# What Makes a Better Binder for a DNA Binding Protein?

The target is a DNA binding protein, or possibly one domain of it.

Target sequence: MIFTNEVKAEMEKKHITKSDLARATGYSYQHIYDLLAGQRRWNEVSIEKVCKVLELEIKVIPKKRGA

Starting design, the binder: SRRRRQERRLRRLSRLLRRVEAQNPNADEPINEDEPNPFGGDISGPGIEDLLDHLDWLVDEGKLAPPGSSEQRRIIQQAQRVRRRLRELLAAA

Computed backbone of the complex, before any changes:
């Protein structure tokens, strides 16, 4: 999943561990582990919380027609 | 080496866990294994680095839990399970 890979890349860049993310979001360690392992689906709440901690911004970019 | 760093980290976390255990006189009491443990999870699949990270989190949660509480006891017991798994993996390596 593209979002999960972006989260992992930002965690690696900023040296943020799964335990750090758990502490910062209020989620349990297992919750974070399962999200990153693909065993739990992301939802609007979990995306927002994690993006806030990692200072990530999600943008929806319309596709251009034909060029 | 990576293994020596992991062993040192486990020793440090084990010392911290003992301090949390000292805050809870019921830390060694049996738990009802049929009750959900909100701090629990699968510990057989994760590798050593993930388990060390998990143990670090559990130690911090144990420090924050009300001393002597059943919540703190559940945290301590999960941390003991993770520590036991870590010892198994490090002995096999």
């Amino acid at each position: 999943m593209i979002f999960t890979n972006e989260v992992k890349a930002e965690m690696e860049k900023k040296h943020i561990t799964k335990s750090d993310l758990a502490r910062a979001t209020g989620y349990s360690y297992q919750h974070i582990y399962d999200l990153l392992a693909g065993q739990r689906r992301w939802n609007e709440v979990s995306i927002e919380k994690v993006c806030k901690v990692l200072e990530l911004e999600i943008k929806v970019i319309p596709k251009k027609r034909g060029a | 080496s990576r293994r020596r760093r992991q062993e040192r980290r486990l020793r440090r976390l084990s010392r911290l866990l003992r301090r949390v255990e000292a805050q809870n006189p019921n830390a060694d009491e049996p738990i009802n294994e049929d009750e959900p443990n909100p701090f629990g999870g699968d510990i057989s699949g994760p590798g050593i680095e993930d388990l060390l990270d998990h143990l670090d989190w559990l130690v911090d949660e144990g420090k924050l839990a009300p001393p002597g509480s059943s919540e703190q006891r559940r945290i301590i017991q999960q941390a003991q399970r993770v520590r036991r798994r870590l010892r198994e993996l490090l002995a096999a390596a």

Every structure and outcome here is computed, not measured: the effect of each substitution is inferred from how favorably a structure prediction model rates the interface.

## 1. Gly41→Gln with Asp56→Gln

What do Gly41→Gln and Asp56→Gln, made together, do to the strength of the complex? In the starting design, Gly41 sits in a binder loop and just grazes target Gln30. Asp56, on the binder's second helix, forms a salt bridge with target Arg23.

The pair is predicted to weaken it, and by a large margin. The model no longer settles on a reliable arrangement of the two proteins, so no new contacts can be read. Glutamine is polar but uncharged, so it cannot replace the salt bridge to Arg23, which may be part of the problem. The two substitutions came together, so neither can be blamed alone. The starting design remains the best so far.

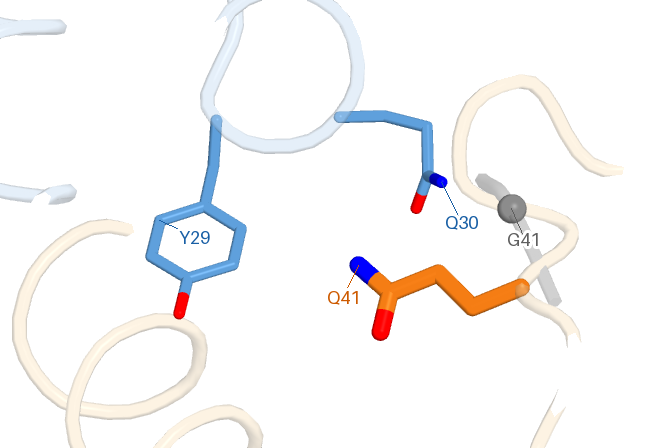
Close-up of Gly41→Gln, with the variant laid onto the earlier design's pose: old side chain gray, new one orange, and target residues Tyr29 and Gln30 blue. In every panel, a dashed line is a polar contact in that particular model; the text follows the consensus of the predictions, so the two can differ.

## 2. Asp42→His with Asp56→Tyr

Do Asp42→His and Asp56→Tyr give this binder better affinity for the target than the best design so far has? Asp42 is a loop residue with only a slight touch on target Gln30. Asp56 again starts out in its salt bridge with target Arg23.

No, the predicted affinity is much poorer. Once more the modelled complex has no dependable pose to inspect. Tyrosine is large and aromatic but carries no negative charge to offer Arg23, a plausible cause of the loss. The part played by His42 cannot be separated out here. The best design so far is unchanged.

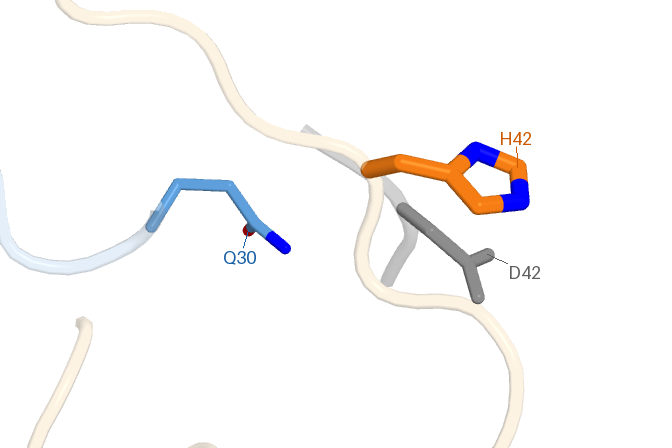
Close-up of Asp42→His, with the variant laid onto the earlier design's pose and target residue Gln30 shown.

## 3. Arg18→Glu with Gly40→Arg

Do Arg18→Glu and Gly40→Arg help or hurt? Arg18, on the binder's first helix, has no lasting contact with the target. Gly40, in the loop, lies at the edge of target Gln30.

They help, in the prediction, and the gain is a clear one. Glu18 still makes no steady contact with the target, and Arg40 meets Gln30 as lightly as glycine did. What does appear is a hydrogen bond from the backbone of the binder's neighboring Asp42 to Gln30. That bond may contribute, but the contacts do not explain the gain fully or show which substitution matters. Both are carried forward in the new best design.

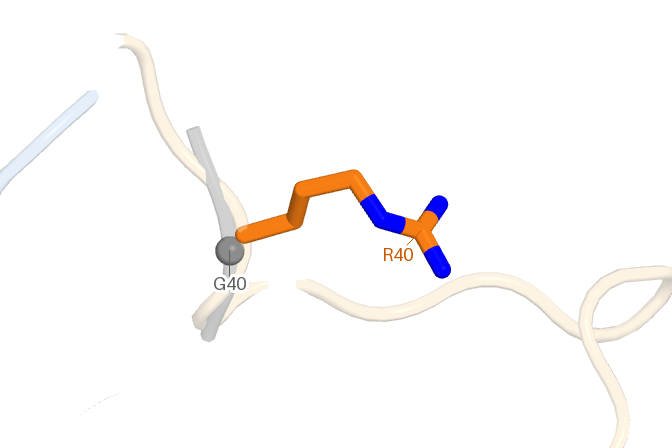
Close-up of Gly40→Arg, with no target residue close enough to be drawn.

## 4. Asn37→Asp with Asp42→Asn

Would Asn37→Asp and Asp42→Asn strengthen how the binder grips the target? Asn37 is a loop residue without a steady target contact. Asp42 now holds target Gln30 through a hydrogen bond from its backbone.

No, the grip is predicted to weaken greatly, and the model loses confidence in how the partners fit together. The contacts do not explain this well: asparagine is close to aspartate in size, and it too has a backbone that could bond to Gln30. The pair moves a negative charge from one loop position to another, but whether that matters is unclear. The best design so far keeps Asn37 and Asp42.

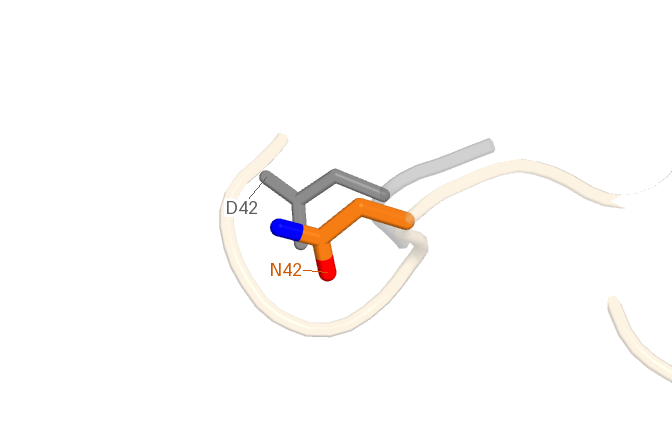
Close-up of Asp42→Asn, with no target residue close enough to be drawn.

## 5. Asp28→Glu with Asp60→Glu

What do Asp28→Glu and Asp60→Glu do to the strength of the complex? Asp28 lies in a loop with no steady contact to the target. Asp60, on the second helix, is a second salt-bridge partner for target Arg23, alongside Asp56.

They are predicted to weaken it severely, leaving no trustworthy interface to read. Both substitutions keep the negative charge and only lengthen the side chain. A longer acid at position 60 may fit poorly opposite Arg23, though this pair cannot prove that position 60 is responsible. The best design so far stands.

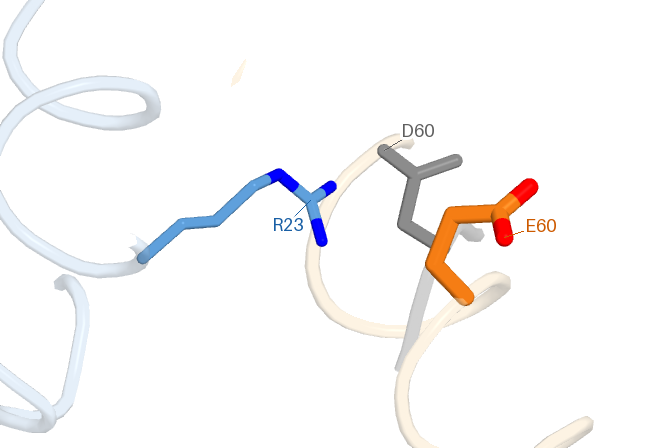
Close-up of Asp60→Glu, with target residue Arg23 shown.

## 6. Gly45→Val with Asp60→Gly

Do Gly45→Val and Asp60→Gly give this binder better affinity than the best design so far has? Gly45, in the loop leading to the second helix, only skims target Tyr33. Asp60 holds its salt bridge with target Arg23.

No, the computed affinity is far poorer, again without a pose that can be relied on. Glycine has no side chain, so position 60 can no longer form a salt bridge, and that probably costs something. Whether Val45 adds to the damage is unknown. Neither substitution is kept.

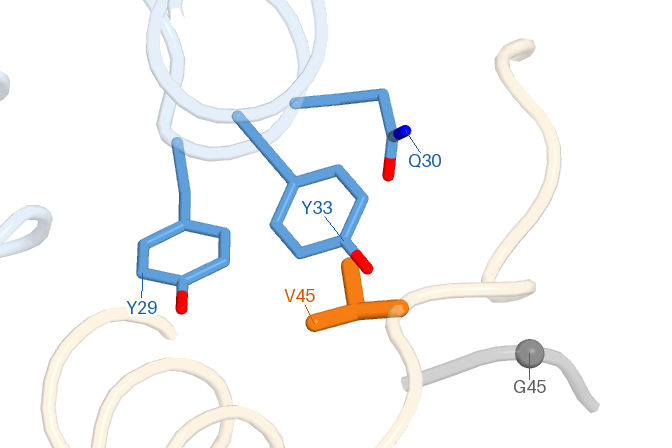
Close-up of Gly45→Val, with the variant laid onto the earlier design's pose and target residues Tyr29, Gln30 and Tyr33 shown.

## 7. Gly45→Lys

Does Gly45→Lys, made alone, help or hurt? The glycine it replaces has only that marginal touch on target Tyr33.

It helps, with a clear predicted gain. Yet Lys45 meets Tyr33 no more firmly than glycine did, and the backbone hydrogen bond from the binder's Asp42 to target Gln30 disappears. The contacts therefore do not account for the improvement. As the only change, Lys45 earns the credit, even though its reason stays open. It joins the best design so far.

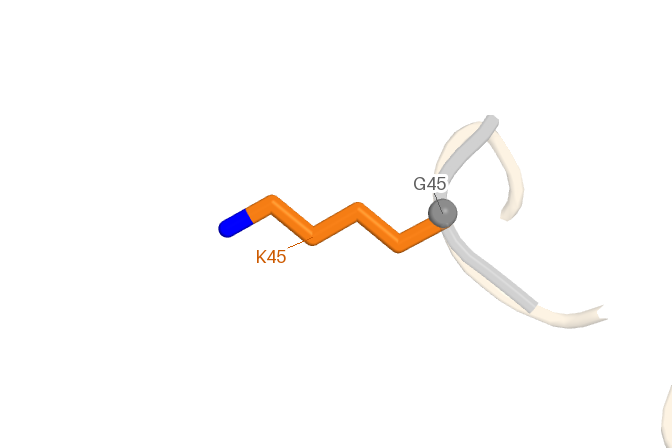
Close-up of Gly45→Lys, with no target residue close enough to be drawn.

## 8. Asp28→Asn with Pro46→Met

Would Asp28→Asn and Pro46→Met strengthen how the binder grips the target? Asp28 has no steady contact with the target. Pro46, in the loop just before the second helix, rests against target Tyr33.

Yes, binding is predicted to be clearly stronger. Met46 now lies against both Tyr29 and Tyr33 of the target, and the backbone bond from the binder's Asp42 to target Gln30 returns. Methionine's long, nonpolar side chain suits a surface lined with aromatic rings, which likely helps. Asn28 still touches nothing steadily, but its share cannot be ruled out. Both substitutions enter the new best design.

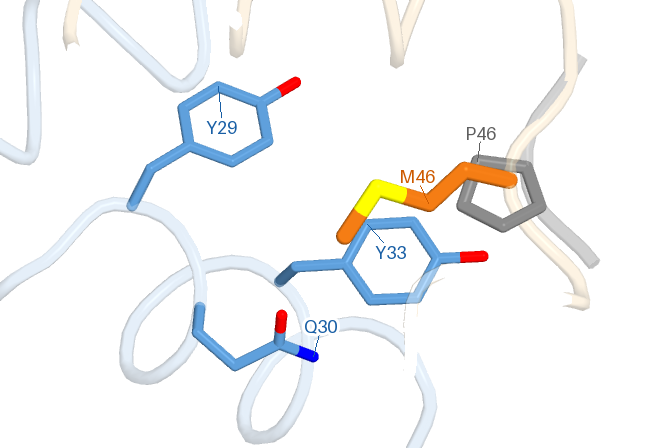
Close-up of Pro46→Met, with target residues Tyr29, Gln30 and Tyr33 shown.

## 9. Pro38→His with Asp42→His

What do Pro38→His and Asp42→His do to the strength of the complex? Both are loop residues that reach the target through their backbones: Pro38 bonds to target Ser28, and Asp42 to target Gln30.

Nothing notable, according to the prediction. His38 gives up the backbone bond but rests against Ser28 instead, while His42 keeps its backbone bond to Gln30. One contact with Ser28 seems to stand in for another, and a bond made by the backbone can outlast a change of side chain. With no gain, the best design so far keeps Pro38 and Asp42.

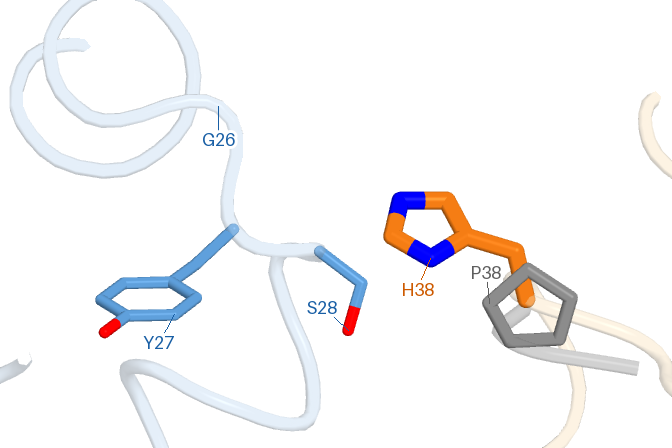
Close-up of Pro38→His, with target residues Gly26, Tyr27 and Ser28 shown.

## 10. Gly41→Asp

Does Gly41→Asp give this binder better affinity than the best design so far has? Gly41 makes only a faint contact with target Gln30, and this time it changes alone.

No, the predicted affinity is much poorer, and the modelled interface loses its definition. Any side chain here adds bulk where glycine has none, so crowding or a disturbed loop is a reasonable guess. It would also fit the earlier failure that included Gln41. Gly41 stays.

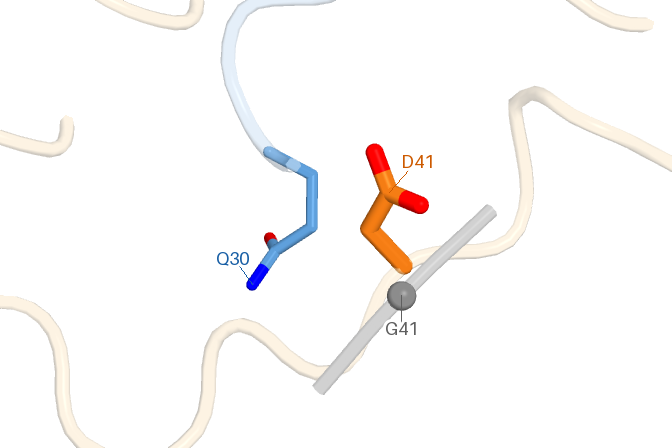
Close-up of Gly41→Asp, with target residue Gln30 shown.

## 11. His54→Tyr

Does His54→Tyr help or hurt? His54, on the second helix, lies against target Tyr29.

It hurts, and the predicted loss is large. Tyr54 actually reaches more of the target, resting on both Tyr29 and Gln30. Meanwhile, the backbone bond from the binder's Pro38 to target Ser28 is lost. Both side chains are aromatic, but tyrosine is larger, and its bulk may push nearby parts of the interface out of place. His54 is retained.

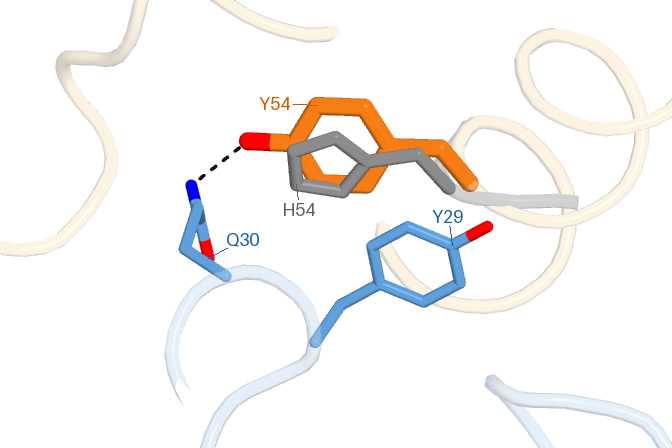
Close-up of His54→Tyr, with target residues Tyr29 and Gln30 shown.

## 12. Asp60→Glu with Gln80→Arg

Would Asp60→Glu and Gln80→Arg strengthen how the binder grips the target? Asp60 has its salt bridge with target Arg23, while Gln80, on the third helix, has no steady target contact.

No, the grip is predicted to be plainly weaker. Glu60 only grazes Arg23, and the binder's Asp56 loses its own salt bridge to that arginine. Asp53 also loses its packing on target Ser19 and its hydrogen bond to target Tyr29. Arg80 remains without a steady contact. Glutamate has the right charge, but its extra length may suit this spot badly. The best design so far is unchanged.

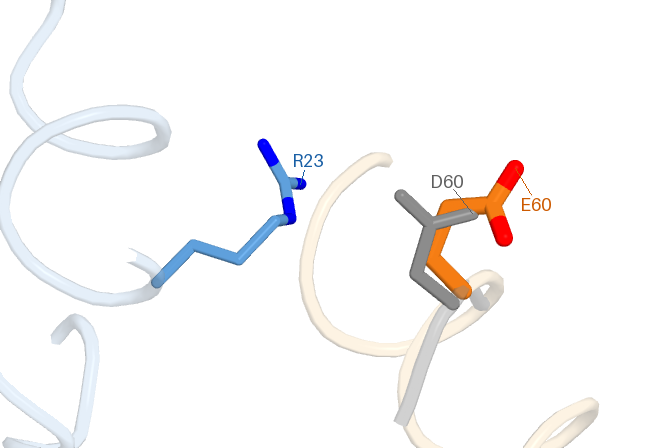
Close-up of Asp60→Glu, with target residue Arg23 shown.

## 13. Asp53→Glu

What does Asp53→Glu do to the strength of the complex? Asp53, on the second helix, hydrogen-bonds through its side chain to the backbones of target Lys18 and Ser19, bonds to target Ser19 and Tyr29, and packs on those last two.

Nothing notable is predicted. Glu53 keeps all of these contacts and adds a hydrogen bond to target Thr17. Elsewhere, the binder's Met46 loses its packing on Tyr29, and Asp56 its salt bridge with Arg23. Glutamate retains the acid group, so it can plausibly do the same job, with gains and losses roughly cancelling. Asp53 remains in the best design so far.

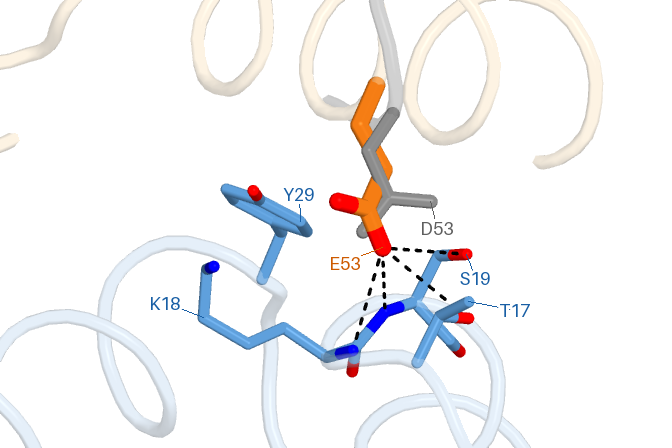
Close-up of Asp53→Glu, with target residues Thr17, Lys18, Ser19 and Tyr29 shown.

## 14. Asp53→Thr with Asp60→Asn

Do Asp53→Thr and Asp60→Asn give this binder better affinity than the best design so far has? Asp53 brings its network of hydrogen bonds around target Ser19, and Asp60 its salt bridge with target Arg23.

No, the affinity is expected to be much poorer, with no firm pose left to examine. Threonine and asparagine can both form hydrogen bonds, but neither is charged. Losing two acids beside a positively charged part of the target is a likely handicap, though the pair does not show which loss matters more. Both aspartates stay.

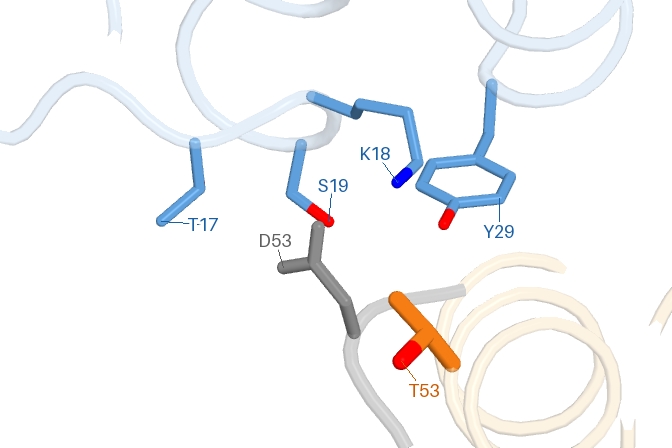
Close-up of Asp53→Thr, with target residues Thr17, Lys18, Ser19 and Tyr29 shown.

## 15. Asp53→Ala with Asp56→Trp

Do Asp53→Ala and Asp56→Trp help or hurt? The same hydrogen-bonding Asp53 is involved, this time with Asp56 and its salt bridge to target Arg23.

They hurt, with a large predicted loss and no reliable placement of the binder. Alanine's small nonpolar side chain cannot hydrogen-bond, and tryptophan has no charge to pair with Arg23. Either loss could matter, and the result does not divide the blame. The best design so far keeps both acids.

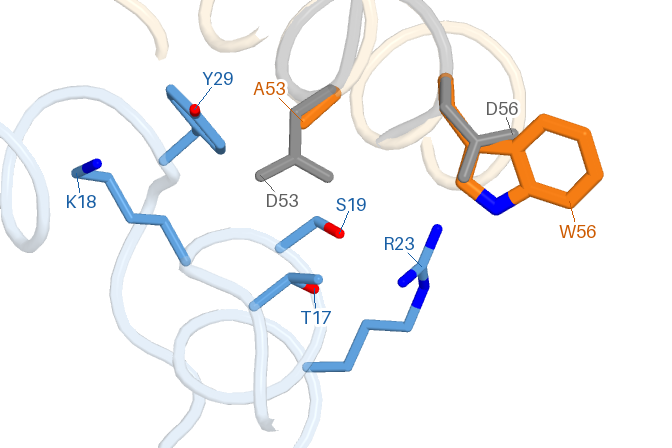
Close-up of Asp53→Ala and Asp56→Trp, with the variant laid onto the earlier design's pose and target residues Thr17, Lys18, Ser19, Arg23 and Tyr29 shown.

## 16. Pro38→Ile

Would Pro38→Ile strengthen how the binder grips the target? Pro38 contributes its backbone hydrogen bond to target Ser28.

No, predicted binding stays roughly where it was. Ile38 makes the same backbone bond to Ser28. Since the backbone does the work, the identity of the side chain may matter little here. Pro38 is kept.

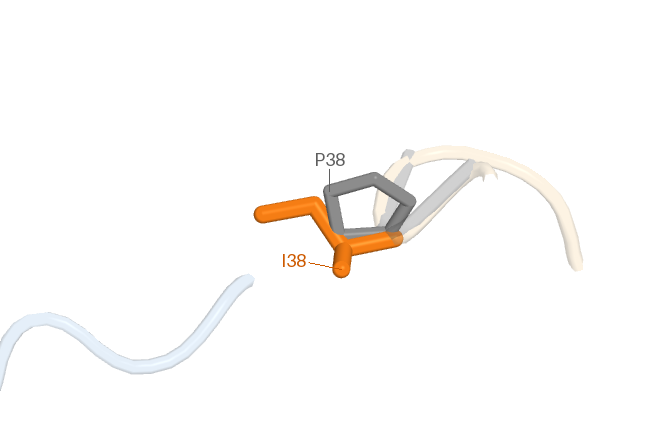
Close-up of Pro38→Ile, with no target residue close enough to be drawn.

## What does this target want from a binder?

The best design overall is the one reached with Asp28→Asn and Pro46→Met. It also carries Arg18→Glu, Gly40→Arg and Gly45→Lys, and it is predicted to bind far better than the starting design.

Final design: SRRRRQERRLRRLSRLLERVEAQNPNANEPINEDEPNPFRGDISKMGIEDLLDHLDWLVDEGKLAPPGSSEQRRIIQQAQRVRRRLRELLAAA

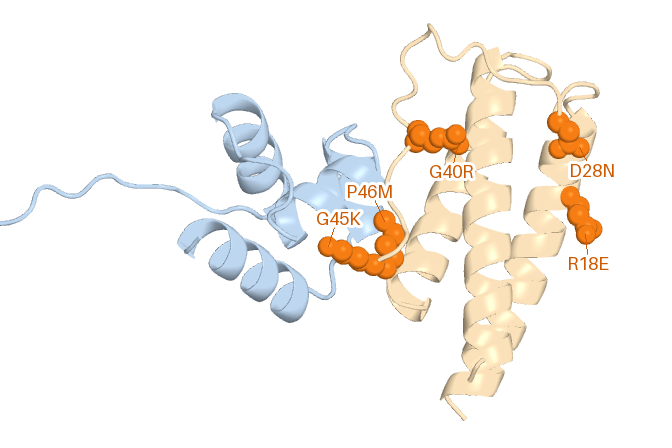
The whole final complex, with the target pale blue, the binder pale orange, and the side chains that differ from the start shown as orange spheres.

The predictions favor acids on the second helix, facing the target's positive charges. Asp56 and Asp60 both pair with target Arg23, and every design that replaces either one fares worse. All of those designs carry a second substitution, so the evidence is strong but not clean. At position 60, even glutamate appears in two losing pairs, so charge alone may not be enough. Position 53 needs an acid that can hydrogen-bond around target Ser19: aspartate and glutamate do about equally well, while threonine and alanine appear only in losing pairs. Asp50, which pairs with target Lys18, was never varied.

Target Tyr29 and Tyr33 favor nonpolar packing. Met46 appears to suit them, though it arrived together with Asn28. Trp57 packs on Ser19, Ala22, Ser28 and Tyr29 of the target and was not tested. At position 54, histidine is favored over the bulkier tyrosine, a reminder that more contact is not always better.

In the loop, Gly41 is best left without a side chain. Lys45 helps for reasons the contacts do not reveal. Position 38 tolerates histidine, in a pair, and isoleucine. Position 42 accepts histidine in one neutral pair, but asparagine appears in a losing one, so changes there call for caution.